Target, the bacterial phage-like element PBSX protein XkdR: MRLSEAIKHLAVGAVDAESPVELLPAEVVSVSPVEIKLKENSKLIIPEDAIIIPKRMQSGGDDALEPGDRLMTAALTGGQSFFILDKV

Starting antibody Fv, with heavy (HC) and light (LC) chains each numbered sequentially: VH: QVQLVESGGGVVRPGRSLRLSCAASGFTFSSYAMNWVRQAPGKGLEWVAYILYNGALKYYRDSVKGRFTISRDDSKNTLYLQMNSLRTEDTAVYYCARASPVRVGRIIYDSHMDVWGLGTTVTVSS VL: DIVMTQSPLSLSVTPGEPASISCRSSQSLVDYNGKSLLDWYLQKPGHSPQLLIYLASNRFSGVPDRFSGSGSGTEYTLKISRVEAEDVGVYYCMQTLGDSSTFGQGTKLEIK

Co-folded model of the target and the binder:
């Protein structure tokens, strides 16, 4: 095994040991302010200041969020921030 | 003093309707999710329905879906349960209960019931 | 629906002795954030239910420190380190993870 392959293997292992991003299905609850709930935990409310909303989905955007929209999110910062990946 | 007071219970025949009310005082009603929980005579507790603080989410136990409707009127500080097509198995004491939000970091858990009313009795019999 | 099963269903305890009540769920109650969505309630005779423990292990305000909750996954326990006469009543666990919250059957605690 080459030294470069051993270094790559160690680097991948170190990344996996960190707190990886989780992909979590969600649903839009409201839009003024934006609030979402997770599909898994129906009464857990993620407030707007914990949500990173792509500009196209913000109010006035081409794909603005609406109540009931189904989302895929990425849970960041140990589950304290949620990036909306897309509607699903 | 935080308080919930239910009313509207009574004795009715199967197939009829009742509307329960829960009057809230001593707190900002519009900031809290609310629940209905019932207890049949001599039996355990049974969750019935949930409504989010702004009314955007409503959940029901399966056995009451399509027959019961939870609602709120924040201008009157009142929670409602409209009960249609009542059955004998709906006979119970009905409690309203306030969900208390708990913040863990930025995330809000909104499900544990910290304030309960005294209950109102619904009897469905022929 | 998530089924909650309590044991024992009835418990007689000598005053000053410990008591332990178990609650088992048909699926894990742990969310993405590592929190267990499990509450404990007490209903004293002739009274409305009152909250004791939320998120499996947090004592609600005003609840004596002789009450403690523990567990994770599918198994949860309420412990009373020294039972007092005022602790008589029916204890319920309740899961709040799903759309439908569900209670266990209840555990009646009596004094010997």
């Amino acid at each position: 095994m080459r030294l470069s392959e051993a270094i790559k293997h160690l680097a991948v292992g170190a990344v996996d040991a960190e707190s990886p991003v989780e992909l979590l299905p969600a649903e839009v609850v409201s839009v003024s302010p934006v609030e979402i709930k997770l599909k898994e935990n129906s009464k857990l409310i993620i407030p707007e200041d914990a949500i990173i909303i792509p500009k196209r989905m913000q109010s006035g955007g081409d794909d603005a969020l609406e109540p009931g929209d189904r989302l895929m999110t990425a849970a960041l910062t140990g589950g304290q921030s949620f990036f909306i990946l897309d509607k699903v | 003093q935080v308080q919930l007071v239910e009313s509207g219970g009574g004795v009715v025949r199967p197939g009829r309707s009742l509307r329960l009310s829960c009057a809230a005082s001593g707190f900002t009603f519009s900031s809290y999710a609310m629940n209905w929980v019932r207890q049949a005579p001599g039996k355990g507790l049974e969750w019935v329905a949930y409504i989010l603080y702004n009314g955007a989410l409503k959940y029901y136990r399966d056995s009451v879906k399509g027959r019961f409707t939870i609602s709120r009127d924040d201008s009157k500080n009142t929670l409602y349960l409209q009960m249609n097509s009542l059955r004998t198995e709906d006979t119970a004491v009905y409690y309203c209960a306030r969900a208390s939000p708990v913040r863990v970091g930025r995330i809000i858990y909104d499900s544990h019931m910290d304030v309960w009313g005294l209950g109102t009795t619904v009897t469905v019999s022929s | 629906d998530i089924v909650m099963t309590q044991s024992p269903l009835s418990l007689s305890v000598t005053p000053g002795e410990p008591a332990s009540i178990s609650c088992r769920s048909s699926q894990s109650l742990v969310d993405y954030n590592g929190k267990s969505l499990l509450d404990w309630y007490l209903q004293k005779p002739g009274h409305s239910p009152q909250l004791l423990i939320y998120l499996a292990s947090n004592r609600f305000s005003g609840v004596p420190d002789r009450f403690s909750g523990s567990g994770s996954g599918t198994e949860y326990t309420l412990k009373i380190s020294r039972v007092e006469a005022e602790d008589v009543g029916v204890y319920y666990c309740m899961q709040t993870l799903g759309d439908s919250s569900t209670f266990g059957q209840g555990t009646k605690l009596e004094i010997k």

All structures and binding outcomes here come from computational prediction, not from measurement.

## Variant 1

HC Gly105Ser + LC Asp99Tyr is predicted to destabilize the complex relative to the starting design, which is the first reference. HC Ser105 gains a hydrogen bond to target Gln80. However, LC Asp99 hydrogen-bonds to target Ser42 and, through its backbone, to target Lys43, whereas the bulkier tyrosine only grazes Lys43. That loss may outweigh the gain, although several CDR-H2 contacts also shift.

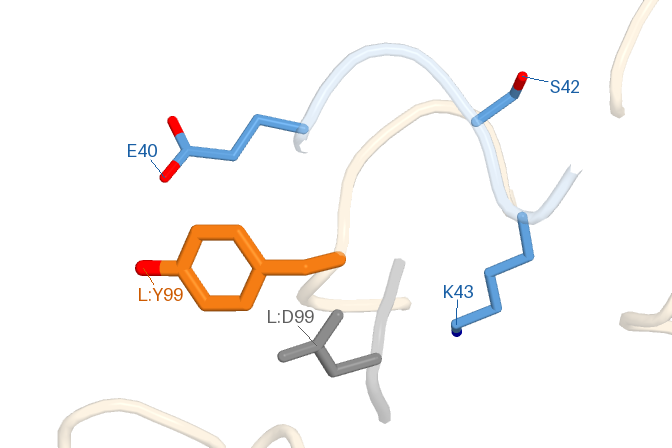
LC Asp99Tyr near target Glu40, Ser42 and Lys43, with the old side chain in gray, the new one in orange and target residues in blue. Throughout, dashed lines are the polar contacts of just the one model drawn; a bond that most other predictions lack is treated as absent in the text.

## Variant 2

With HC Arg106Gly + LC Leu97Thr, predicted affinity is higher. HC Arg106 contacts target Ala50, Gln80 and Ser81; glycine instead forms a backbone-to-backbone hydrogen bond with target Gly79. Nearby, HC Arg103 gains a salt bridge to target Asp49, suggesting that glycine's flexibility lets CDR-H3 settle differently. LC Thr97 trades leucine's packing against target Asn41 and backbone bond with target Ser42 for a backbone bond to Asn41. This variant becomes the reference.

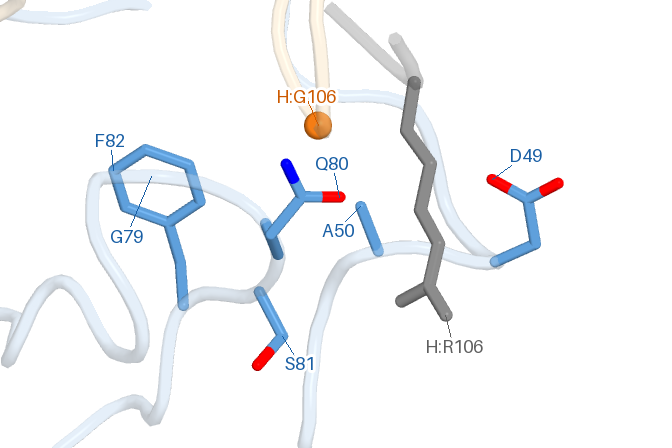
HC Arg106Gly with target Asp49, Ala50, Gly79, Gln80 and Ser81.

## Variant 3

HC Tyr53His + HC Ile107Val improves the modelled interface. Histidine keeps tyrosine's hydrogen bond to target Glu35 without the packing, and valine, like isoleucine, rests against target Leu44 and Phe82. HC Asn54 adds a hydrogen bond to target Ser30, but these small differences do not clearly explain the gain. Both substitutions are carried forward.

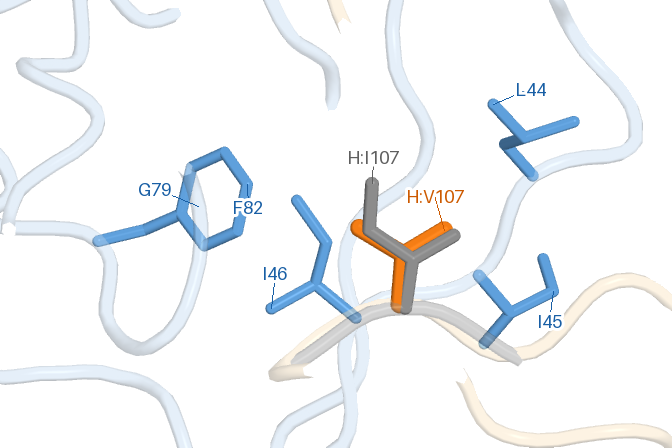
HC Ile107Val beside target Leu44, Ile46 and Phe82.

## Variant 4

HC Tyr59Arg + LC Asp99Gln is predicted to destabilize the complex severely. HC Tyr59 hydrogen-bonds to target Lys37 and the target Ser42 backbone while lying against Ser42 and Lys43. Arginine loses those bonds and brings a positive charge close to Lys37, which is probably repulsive. LC Gln99 exchanges aspartate's bonds to target Ser42 and Lys43 for one to the target Lys39 backbone. Either substitution could be costly, and neither is kept.

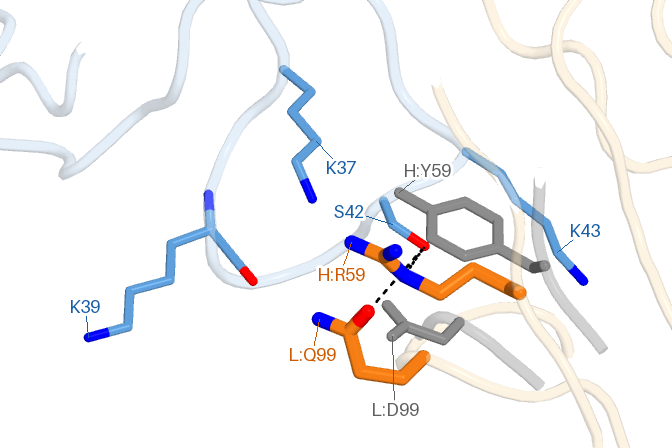
HC Tyr59Arg + LC Asp99Gln with target Lys37, Lys39, Ser42 and Lys43.

## Variant 5

HC Gly106Arg, a return to the starting residue, gives much lower predicted affinity. Arginine lies against target Ala50 and Gln80, but the backbone bond to target Gly79 disappears, as does the salt bridge from HC Arg103 to target Asp49. This single substitution supports glycine's part in variant 2: the loop arrangement it permits seems worth more than arginine's contacts.

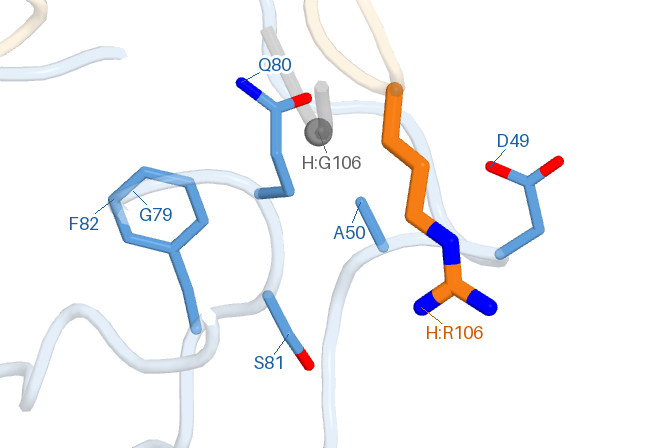
HC Gly106Arg near target Asp49, Ala50, Gly79 and Gln80.

## Variant 6

With HC Arg103His + LC Asp99Leu, the modelled interface deteriorates sharply. Histidine, shorter and mostly neutral, loses the salt bridge to target Asp49 and finds no lasting partner. Leucine has no polar side chain and only brushes target Ser42 and Lys43, where aspartate makes hydrogen bonds. Both polar anchors go at once, so their costs cannot be separated.

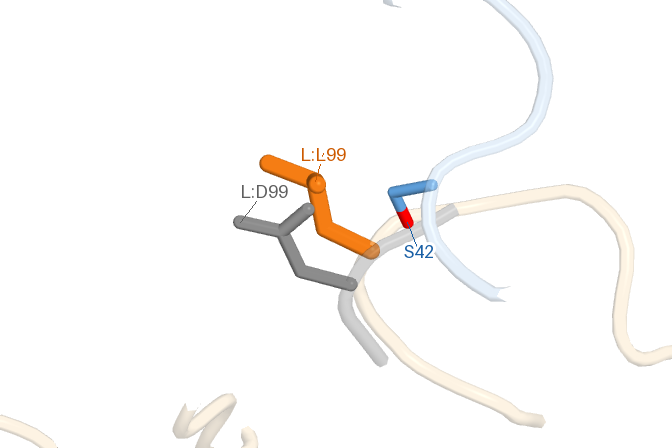
LC Asp99Leu beside target Ser42.

## Variant 7

HC Val107Asp makes predicted affinity much lower. Valine sits against target Leu44 and Phe82; aspartate touches target Leu44 and Ile46 but leaves Phe82. The likely penalty is that a carboxylate gives up water in a hydrophobic patch with no compensating charge. HC Asn54 also loses its hydrogen bonds to target Ser30 and Glu35.

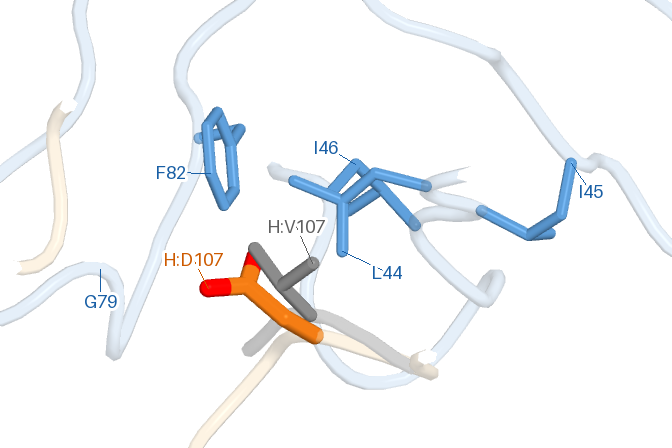
HC Val107Asp among target Leu44, Ile46 and Phe82.

## Variant 8

HC Asp110Thr is predicted to stabilize the complex. Despite its complementary charge, aspartate hardly meets target Lys43. Threonine hydrogen-bonds to that residue's backbone and packs against target Ile45. Its hydroxyl and methyl groups appear to suit a spot where exposed backbone adjoins a hydrophobic side chain. This variant is the new reference.

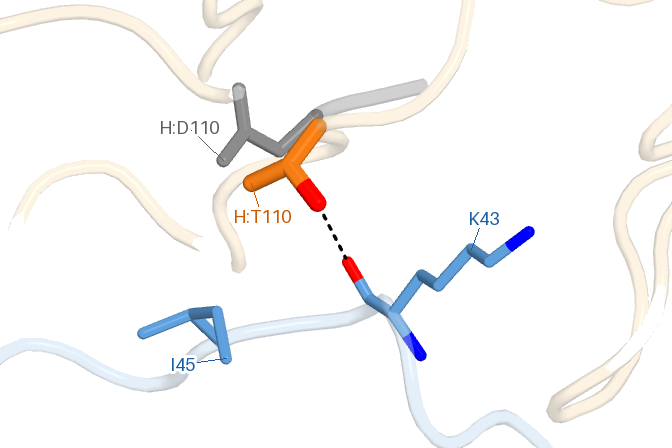
HC Asp110Thr with target Lys43 and Ile45.

## Variant 9

For HC Arg103His + LC Tyr32Val, predicted affinity is lower. Histidine again forfeits the salt bridge to target Asp49. LC Tyr32 spans target Leu24, Leu38, Leu44 and Phe82, while valine reaches only Leu24, so covering this patch seems to take size as well as hydrophobicity. Both losses may contribute.

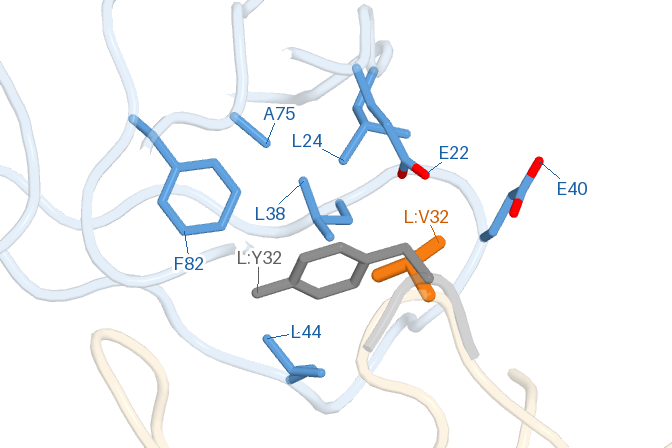
LC Tyr32Val with target Leu24, Leu38, Leu44 and Phe82.

## Variant 10

HC Val107Tyr + LC Gly98Ala causes the modelled interface to deteriorate. Tyrosine keeps valine's contacts and adds target Leu38, Ile46 and Gly79. Meanwhile, LC Tyr32 loses target Phe82, and LC Leu37 loses target Asn41 and Leu44, so the larger ring may crowd out its neighbours. LC position 98 makes little contact as either glycine or alanine.

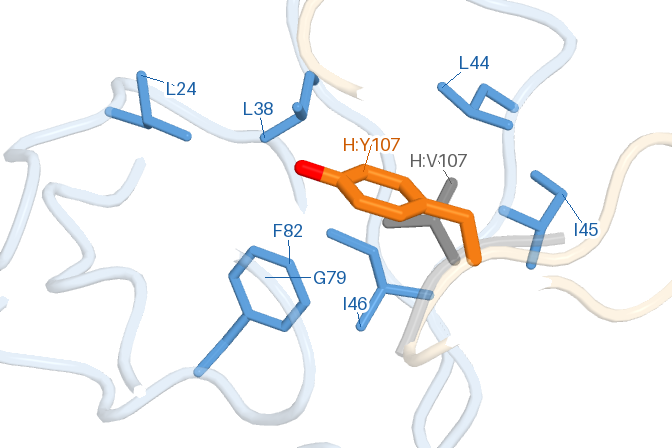
HC Val107Tyr among target Leu38, Leu44, Ile46, Gly79 and Phe82.

## Variant 11

LC Ser100Ala + LC Ser101Thr leaves predicted affinity essentially unchanged. LC position 100 only skims target Lys43 before and after, and LC Thr101 preserves serine's hydrogen bond to that lysine, consistent with both carrying a hydroxyl. Variant 8 remains the reference.

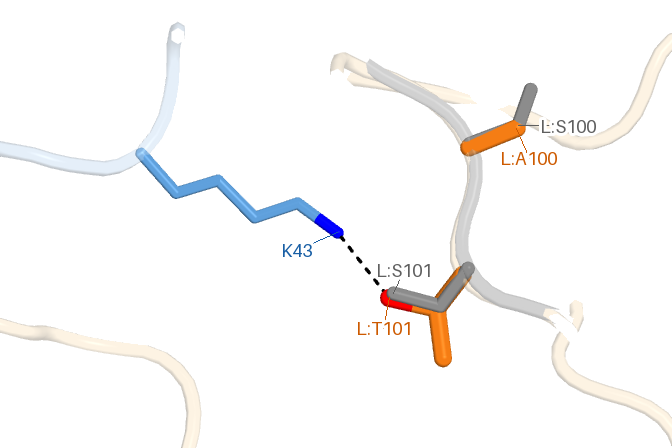
LC Ser100Ala + LC Ser101Thr beside target Lys43.

## Variant 12

HC Tyr59Asn is predicted to destabilize the complex greatly. Asparagine hydrogen-bonds to target Ser42, but lacks tyrosine's bond to target Lys37 and its packing against target Ser42 and Lys43. Because a neutral replacement also fares badly, repulsion need not be the whole explanation for variant 4. The site appears to favor the ring's reach and surface together with its hydroxyl.

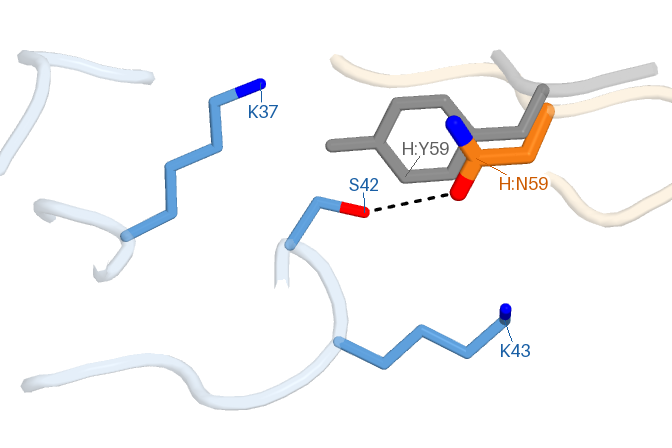
HC Tyr59Asn with target Lys37, Ser42 and Lys43.

## Variant 13

HC Val107Leu + LC Thr97Lys lowers predicted affinity. Leucine retains target Leu44 and Phe82 and adds Ile46. Lysine loses threonine's backbone bond to target Asn41 and makes only glancing contact. LC Asp31 and LC Leu37 also come away from target Leu44, and LC Asp99 loses its backbone bond to target Ser42. Either substitution might be disturbing the light chain's fit.

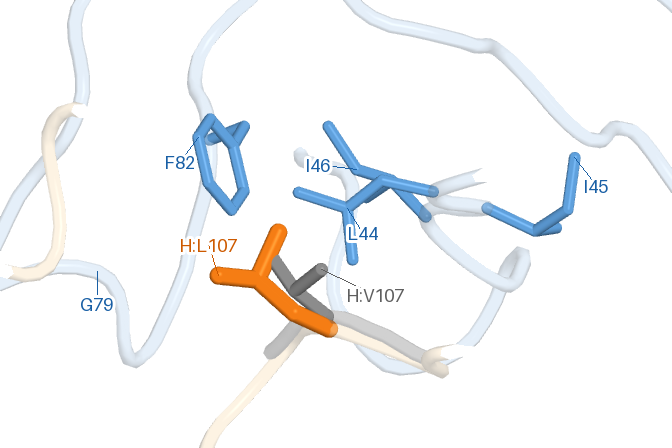
HC Val107Leu near target Leu44, Ile46 and Phe82.

## Variant 14

With HC Gly106Thr + LC Leu37Ile, the modelled interface deteriorates. Threonine hydrogen-bonds to and packs against target Gln80 in place of glycine's bond to target Gly79. As with arginine at this position, the HC Arg103 salt bridge to target Asp49 is absent, suggesting a similar loop shift. LC Ile37 also gives up leucine's packing against target Asn41 and Leu44, which may share the cost.

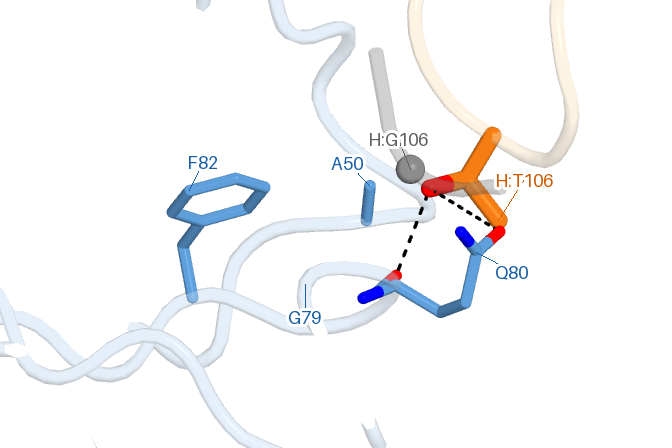
HC Gly106Thr with target Ala50, Gly79, Gln80 and Phe82.

## Variant 15

HC Arg103Thr + LC Asn33Ser is predicted to destabilize the complex. Threonine loses the salt bridge to target Asp49, and the bond from HC Gly106 to target Gly79 goes too. LC Asn33 scarcely reaches target Gly78 and serine makes no persistent contact, so the heavy-chain substitution is the likelier cause, though it is not tested alone.

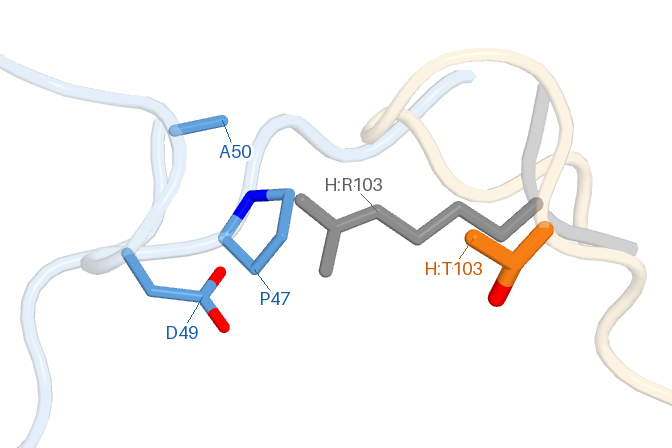
HC Arg103Thr near target Pro47, Asp49 and Ala50.

## Final design

Variant 8 is the best overall, with much higher predicted affinity than the start and a confidently modelled interface. It carries HC Tyr53His + HC Arg106Gly + HC Ile107Val + HC Asp110Thr + LC Leu97Thr.

Final sequence: VH: QVQLVESGGGVVRPGRSLRLSCAASGFTFSSYAMNWVRQAPGKGLEWVAYILHNGALKYYRDSVKGRFTISRDDSKNTLYLQMNSLRTEDTAVYYCARASPVRVGGVIYTSHMDVWGLGTTVTVSS VL: DIVMTQSPLSLSVTPGEPASISCRSSQSLVDYNGKSLLDWYLQKPGHSPQLLIYLASNRFSGVPDRFSGSGSGTEYTLKISRVEAEDVGVYYCMQTTGDSSTFGQGTKLEIK

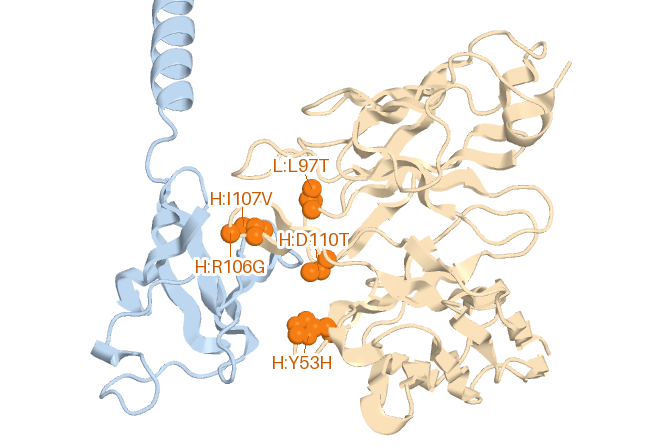
The final complex, with the target in pale blue, the binder in pale orange and side chains that differ from the start as orange spheres.

## What XkdR wants from a binder

On the hydrophobic patch around target Leu44 and Phe82, the predictions favor a compact nonpolar residue at HC 107, alongside aromatic LC Tyr32 and aliphatic LC Leu37. Aspartate at HC 107 is strongly disfavored, and the paired variants with larger residues there fare worse despite extra contacts at that position.

Along target Lys37 to Ile45, they favor hydrogen bonding combined with packing. Single substitutions support tyrosine at HC 59 and threonine at HC 110, while HC Ile108 pairs with the target Ile45 backbone. LC Asp99 appears worth keeping, though it is only replaced in pairs, and serine or threonine serves at LC 101.

Near target Gly79 and Asp49, they favor glycine at HC 106 and, on evidence from paired substitutions, salt-bridging arginine at HC 103. Overall, the predictions argue against adding a side chain at HC 106, removing the ring at HC 59, or gaining local contacts at the expense of neighbouring anchors.